The binder covers an exposed β-strand on a thioesterase from Actinomycetes, along with an arginine-rich loop near the target's C-terminus. In the starting design, the binder's first strand pairs with that target strand, and its first helix lies against the loop. All structures and binding effects here are computed predictions, with none measured at the bench.

Target: MAHYRCDYPMRWSDMDAYGHVNNVQYLRFFEDARIEAFAAHQAGEGDKSLLDTGILVARHEIEYVKPLKWRPEPVHIDLWITTIKGARIDVGYEVYDEHPGEERVRYALAASTLVIYDLVSERPKRISHADVERLEALRGEPVPFRMRRAQ

Starting binder: MEYYIKYTNLNIIKGEDDKKDIEFVFHVENEDGKEKTITFSFDELSEEEAQEVLNEQDEIEEELKEKLEYFIEKGISFYIASYEDGKLYIED

The predicted pose of the binder on its target:
Amino acid sequence: MAHYRCDYPMRWSDMDAYGHVNNVQYLRFFEDARIEAFAAHQAGEGDKSLLDTGILVARHEIEYVKPLKWRPEPVHIDLWITTIKGARIDVGYEVYDEHPGEERVRYALAASTLVIYDLVSERPKRISHADVERLEALRGEPVPFRMRRAQ
Amino acid sequence: MEYYIKYTNLNIIKGEDDKKDIEFVFHVENEDGKEKTITFSFDELSEEEAQEVLNEQDEIEEELKEKLEYFIEKGISFYIASYEDGKLYIED
Repeated sequence: MAHYRCDYPMRWSDMDAYGHVNNVQYLRFFEDARIEAFAAHQAGEGDKSLLDTGILVARHEIEYVKPLKWRPEPVHIDLWITTIKGARIDVGYEVYDEHPGEERVRYALAASTLVIYDLVSERPKRISHADVERLEALRGEPVPFRMRRAQ
Repeated sequence: MEYYIKYTNLNIIKGEDDKKDIEFVFHVENEDGKEKTITFSFDELSEEEAQEVLNEQDEIEEELKEKLEYFIEKGISFYIASYEDGKLYIED
């Protein structure tokens, strides 16, 4: 699976009253991961990065597997692309810990539906061939949600 | 004042004894830029019940969207919902 790994430094302000990362803060984790991953895959000077276009988040889906408590060590967030079609990008995420010799500890799985749009016309904009090619390096399998709609 | 959906969020939360909560969350904004979050939660679902909600996810979401303005106007941000025999019930 090709993916981009971020390490998320945990902030005390990300915690709810019970000392766990609250659901809203997961959305901020995912946004930060997207910004980092897309910045790392920019083209040369002649192309705009996706960060220079309008990006509309239309939908999130999040499966919370295990509560994540504050600690000084960062948590891993993997980000990958599951679908690129027209103006639409579907992004997958896994939030986890990984220790040598042990199975990965998963805290959450998520997916976001993004729509790229032209900032001037305010309409959906097809993703450039250059951006599609760069994002293909991050292409991965569908998010392995345990609970899925029947299709 | 009229509210527009900025984005939606579907949460599946594993609870005790293999029960699940499923939350349909609507992030809305009005013309003045005021934001609200309205949550409809299906609580303590068995795996079978959770799968039923997910199978009907699009229908449930569309029905919630149709009723959303009513619930925004009540000023409450969290509602308990259930889905039985193809019908959506929301506790006021």

Each step edits the template, meaning the best design so far. Residues belong to the binder unless marked as the target's.

## Step 1

The edits are Y7→W/N55→L/D58→E. Strand residue Y7 rests on target A58 and H60. On the helix, N55 hydrogen-bonds to the backbone of target A150, and D58 forms a salt bridge with target R149. Note on this set: it weakens predicted affinity.

W7 keeps only target A58, L55 lies against target R149, and E58 has no steady partner. Losing the helix's polar links may explain the decline. The starting design remains the template.

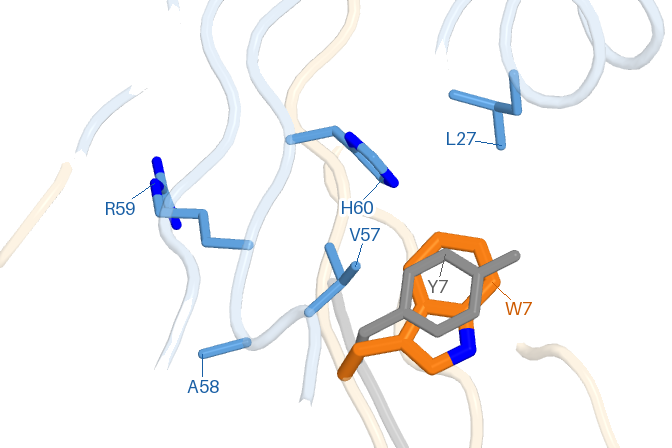
Y7→W beside target A58 and H60, with the old side chain gray, the new one orange and target residues blue. Throughout, dashed lines are the polar contacts of just the one model drawn; the discussion ignores those that don't recur across predictions.

## Step 2

T8→I/N9→Q/K14→L changes the first strand. T8 pairs its backbone with target A58 and H60 and hydrogen-bonds to target R59. N9 touches target H60, and K14 pairs with the backbone of target Y64. The predicted consequence is that binding improves.

Backbone pairing survives, though the bond to target R59 goes. Q9 reaches target L27, N11 gains a hydrogen bond to target Y64, and L14 nestles against target E63, V65 and R146. Leucine plausibly adds packing while removing a positive charge near an arginine, but its share is not isolated. This variant becomes the template.

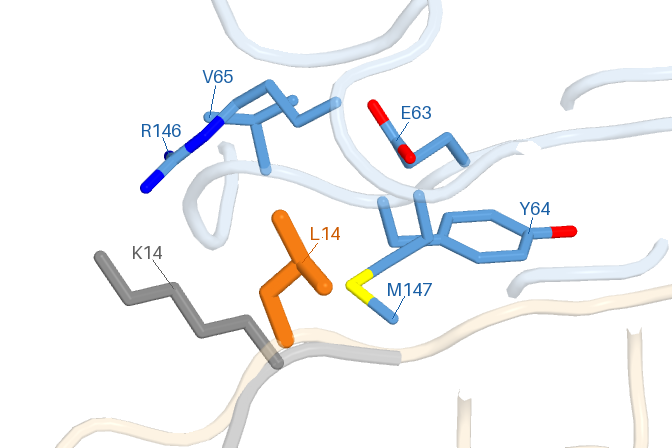
K14→L beside target E63, V65 and R146.

## Step 3

Next is N11→H/I12→L/E61→D. N11 bonds to target Y64, I12 sits against target E63 and M147, and E61 forms a salt bridge with target R59. These substitutions sharply reduce predicted affinity.

No reliable binding arrangement emerges. Leucine favors strands less than isoleucine does, and aspartate may be too short for the bridge.

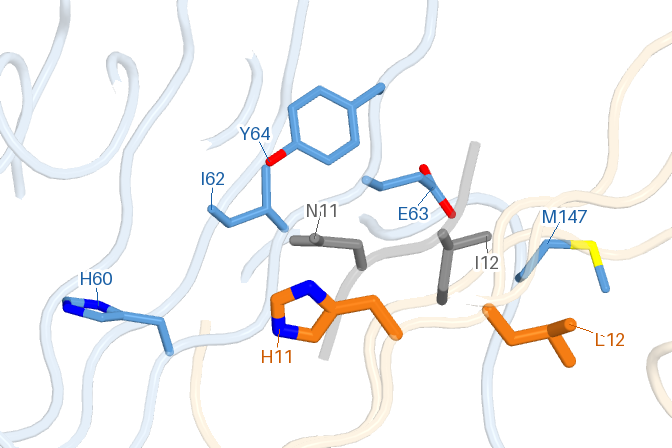
I12→L/N11→H overlaid on the template pose, near target Y64 and M147.

## Step 4

In Y7→V/L14→Q/E47→K, the outgoing Y7 touches target L27, A58 and H60, L14 touches target E63, V65 and R146, and E47 touches target M147. If the binder acquires these edits, the complex is expected to be far less stable.

Its geometry is uncertain. Reduced nonpolar packing and a lysine near the arginine-rich loop are both plausible causes.

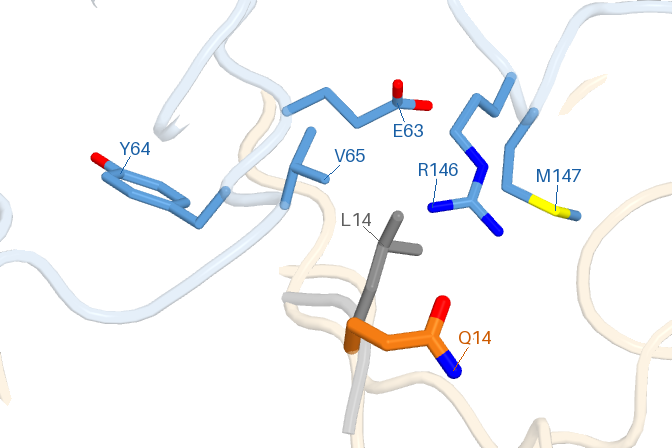
L14→Q overlaid on the template pose, near target V65 and R146.

## Step 5

K6→E/Y7→E/N11→L alters K6, which grazes target V57, Y7, which lies on target L27, A58 and H60, and N11, which bonds to target Y64. With these edits, the modelled complex seems much more loosely bound.

The binder cannot be placed reliably. Glutamate probably replaces the ring's packing poorly, and leucine's side chain cannot hydrogen-bond.

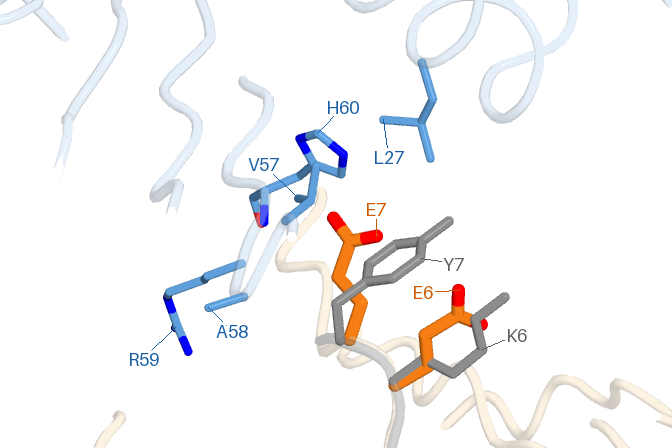
Y7→E/K6→E overlaid on the template pose, near target V57 and A58.

## Step 6

Q9→K/L10→F/L54→E replaces side chains that touch target L27, E61 and M147, respectively. For this variant, the interface is predicted to bind far worse.

No dependable pose results. A charge against the target methionine could be costly, as could the bulk of F10.

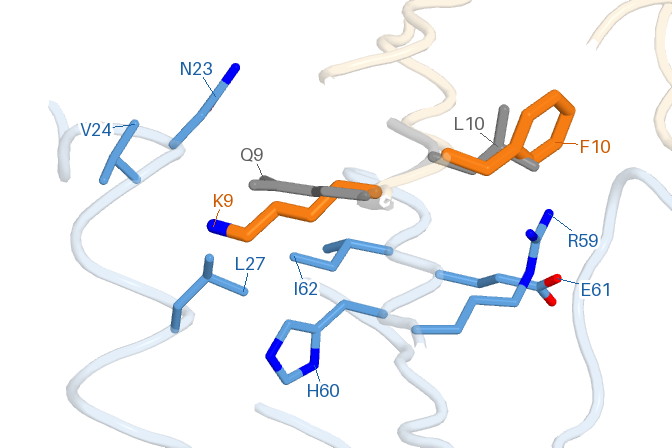
L10→F/Q9→K overlaid on the template pose, near target L27 and E61.

## Step 7

The edits are L10→P/L14→Y/E91→K. L10 pairs with the backbone of target H60 and I62, L14 meets target E63, V65 and R146, and E91 has no lasting contact. Note on this trio: it greatly weakens computed affinity.

The placement is unresolved. Proline lacks the amide hydrogen used in strand pairing, which makes P10 a likely contributor.

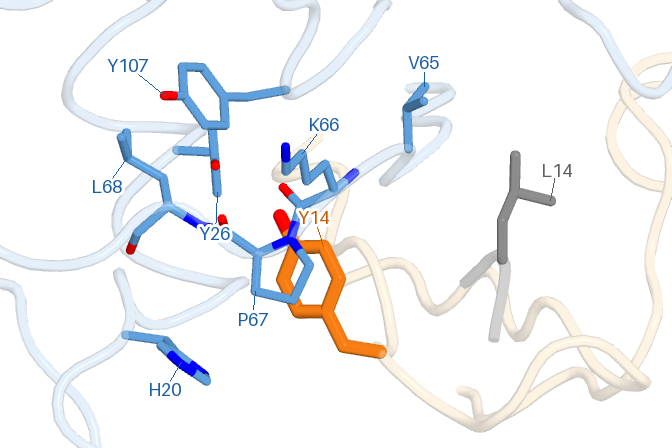
L14→Y overlaid on the template pose, with target V65, K66 and P67.

## Step 8

In K6→W/K20→E/N55→D, the original K6 brushes target V57, K20 on the second strand touches target M147, and N55 bonds to the backbone of target A150. The computed consequence is that binding worsens greatly.

With no trustworthy pose, the contacts leave the cause open.

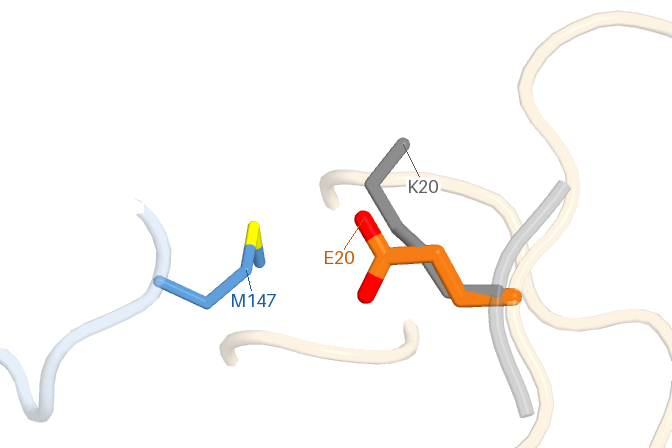
K20→E overlaid on the template pose, near target M147.

## Step 9

L14→M/D58→P/E61→D changes the leucine beside target V65 and the helix residues that bridge to target R149 and R59. The substitutions strongly reduce modelled affinity.

The binder sits differently, with M14 pairing with target A58 instead of Y64 and both bridges gone. Proline may distort the helix, compounding the loss of charge pairing.

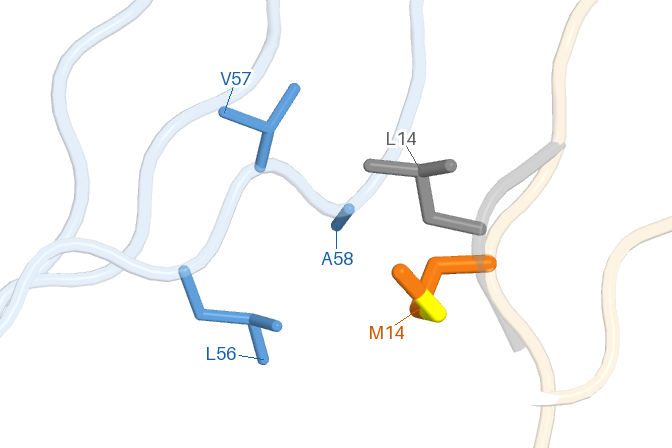
L14→M near target V57 and A58, with the old binder overlaid on the new pose.

## Step 10

Next is I8→T/E47→M/E61→T. I8 pairs with target A58 and H60, E47 leans on target M147, and E61 bridges to target R59. Given these edits, the complex is expected to be much less stable.

No clear pose emerges. T8 pairs normally in the starting design, so suspicion falls more on removing the helix's acidic groups.

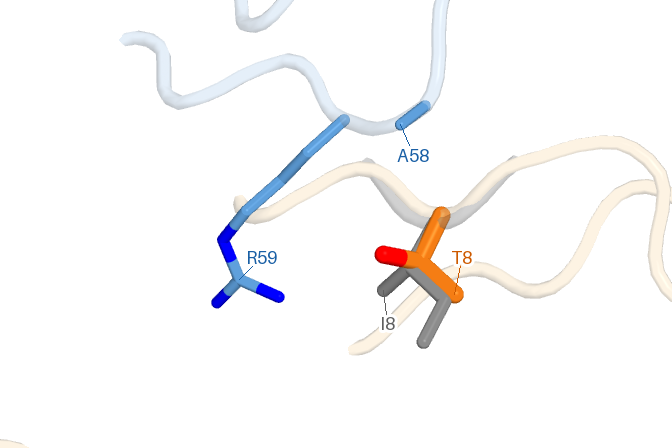
I8→T overlaid on the template pose, near target A58 and R59.

## Step 11

L14→Y/Q57→V/E61→D affects L14's packing around target V65, Q57's hydrogen bond to target E61, and the bridge from the binder's own E61 to target R59. With this set, the predicted complex seems far looser.

Its arrangement is doubtful. Tyrosine may fit the leucine site poorly, and D61 may again fall short.

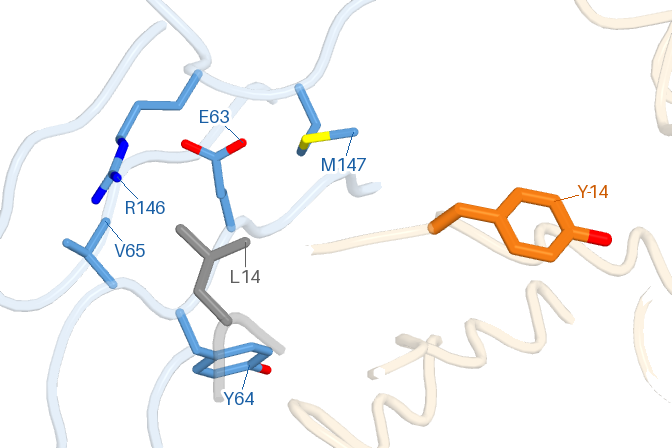
L14→Y overlaid on the template pose, near target E63, V65 and R146.

## Step 12

In I12→N/I13→V/E61→L, the outgoing I12 contacts target E63 and M147, I13 rests on target Y64, and E61 bridges to target R59. For this variant, the modelled interface binds much worse.

N12 retains backbone pairing but loses target M147, while V13 and L61 only skim their partners. Strand pairing apparently needs side-chain support.

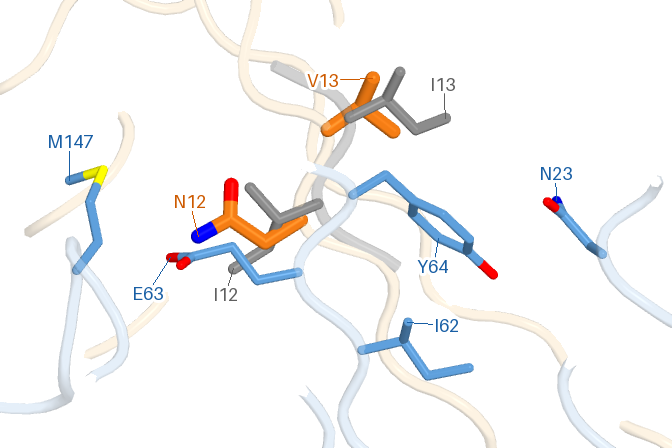
I12→N/I13→V beside target E63, Y64 and M147.

## Step 13

The edits are Y7→M/G15→K/F24→Y. Y7 lies against target L27, A58 and H60, whereas G15 and F24 make no steady target contact. Note on this combination: it improves predicted affinity.

M7 lies along target V57, A58, R59 and H60, while K15 and Y24 stay off the interface. Flexible methionine may follow the strand better than a ring, although the other edits could help through the binder's fold. This variant becomes the template.

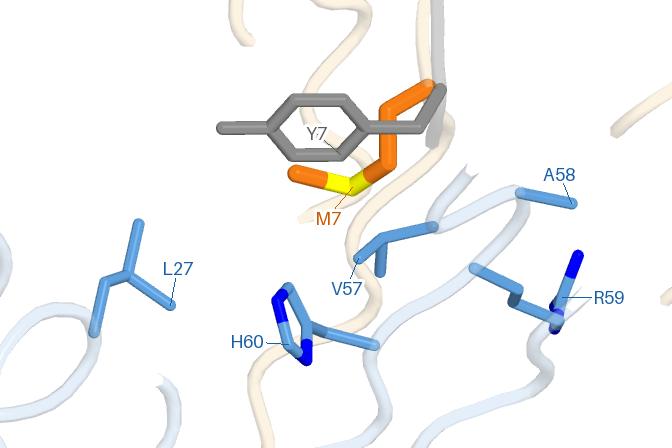
Y7→M beside target V57, A58, R59 and H60.

## Step 14

Next is K20→Y/H27→Y/Q57→S. K20 touches target M147 near the like-charged target R146, H27 has no regular partner, and Q57 grazes target R59, E61 and R149. The predicted consequence is that binding worsens.

In a different pose, Y20 loses contact, Y27 brushes target M147, and S57 hydrogen-bonds to target N23. That new bond seemingly cannot offset the rearrangement.

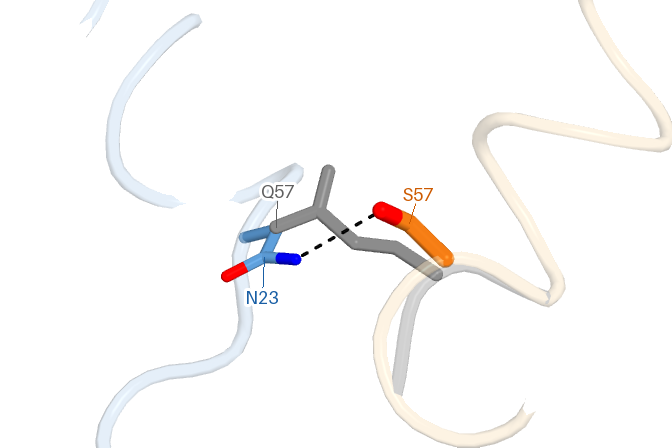
Q57→S near target N23, with the old binder overlaid on the new pose.

## Step 15

I12→V/L54→F/E61→V changes I12 and L54, both against target M147, and the glutamate paired with target R59. These substitutions greatly reduce predicted affinity.

No convincing pose remains. A poorer fit around the target methionine may add to the loss of the acidic group.

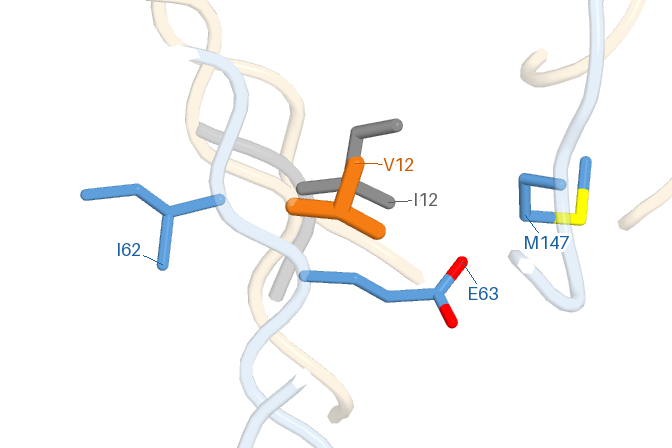
I12→V overlaid on the template pose, near target E63 and M147.

## Step 16

In L10→R/I12→V/E61→Q, the original L10 touches target E61, I12 touches target E63 and M147, and binder E61 bridges to target R59. Assuming these edits, the computed complex is far less stable.

The pose shifts, though V12 keeps its position's contacts. R10 gains a salt bridge with target E61 but sits near target R59, which Q61 does not engage. Repulsion and the lost bridge probably outweigh the gain.

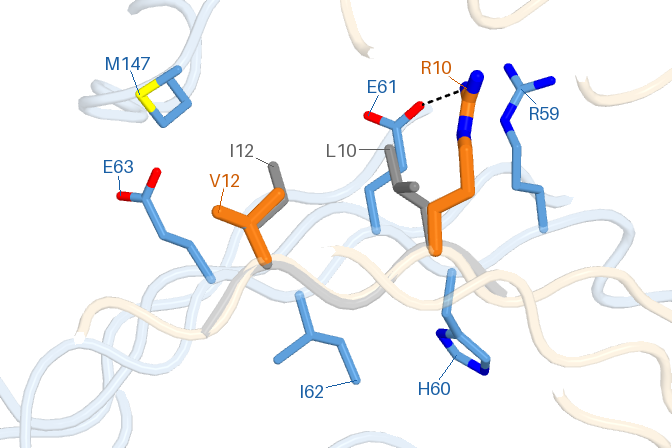
I12→V/L10→R beside target R59, E61 and M147.

## Step 17

M7→L/K20→I/D58→Y replaces the methionine along target V57 to H60, the lysine on target M147, and the aspartate paired with target R149. With these edits, the modelled complex seems much more weakly held.

Placement is unreliable. Tyrosine cannot supply the salt bridge, and the branched replacements may pack less well than flexible chains.

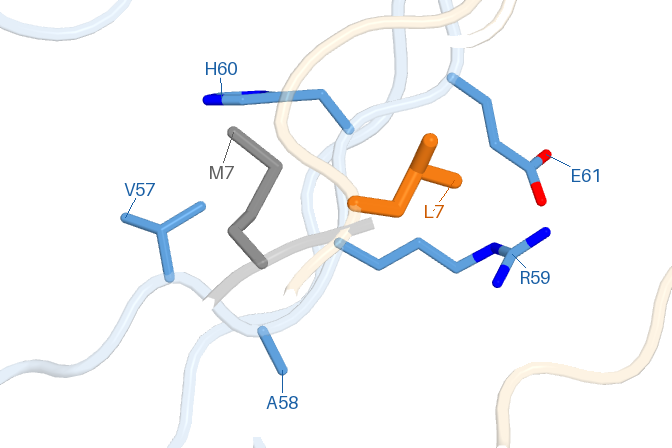
M7→L overlaid on the template pose, near target V57 to H60.

## Step 18

The edits are Q9→E/K20→Y/E69→P. In this template Q9 hydrogen-bonds to target N23, K20 touches target M147, and helix residue E69 has no steady target partner. This variant's interface is predicted to bind far worse.

The pose is undetermined. Proline could disrupt the helix even away from the interface, but the other edits may also contribute.

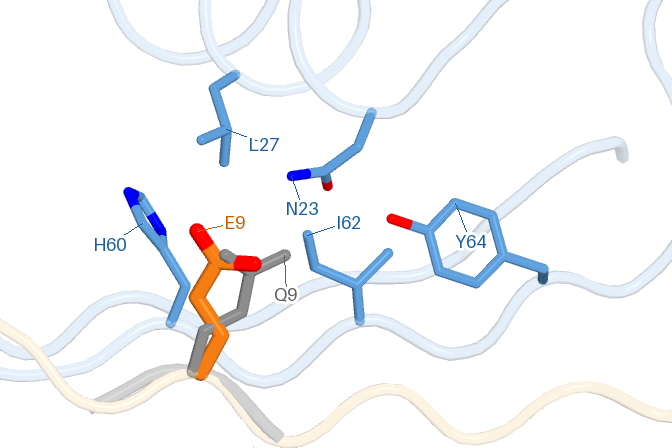
Q9→E overlaid on the template pose, near target N23 and L27.

## The resulting design

The best design is the step 13 template, carrying Y7→M/T8→I/N9→Q/K14→L/G15→K/F24→Y. It is predicted to bind far better than the start, with a confidently modelled interface.

Final binder: MEYYIKMIQLNIILKEDDKKDIEYVFHVENEDGKEKTITFSFDELSEEEAQEVLNEQDEIEEELKEKLEYFIEKGISFYIASYEDGKLYIED

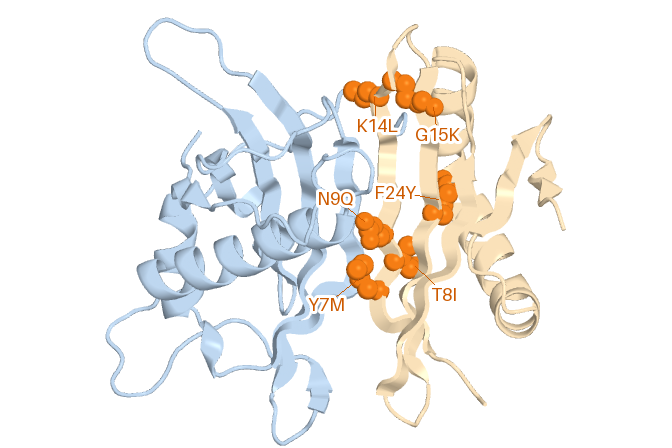
The whole final complex, with the target pale blue, the binder pale orange and side chains that differ from the start as orange spheres.

The predictions favor a binder strand whose positions 8, 10, 12 and 14 pair with the target backbone from A58 to Y64. Its preferred side chains are mostly nonpolar: methionine at 7, isoleucine at 8, 12 and 13, and leucine at 10 and 14. Neutral amides at 9 and 11 meet target N23 and Y64.

Beyond the strand, the favored design surrounds target M147 with I12, K20, E47 and L54, and bonds to the target loop's backbone through Q51 and N55. It keeps acidic D58 and E61 opposite target R149 and R59, and every variant altering either acid has weaker predicted binding.

Because the edits come in groups, these individual preferences are inferences. Taken together, the predictions favor preserving both salt bridges and avoiding proline in the pairing strand or helix, charged or polar replacements at the nonpolar packing sites, and new positive charge beside the target's arginines.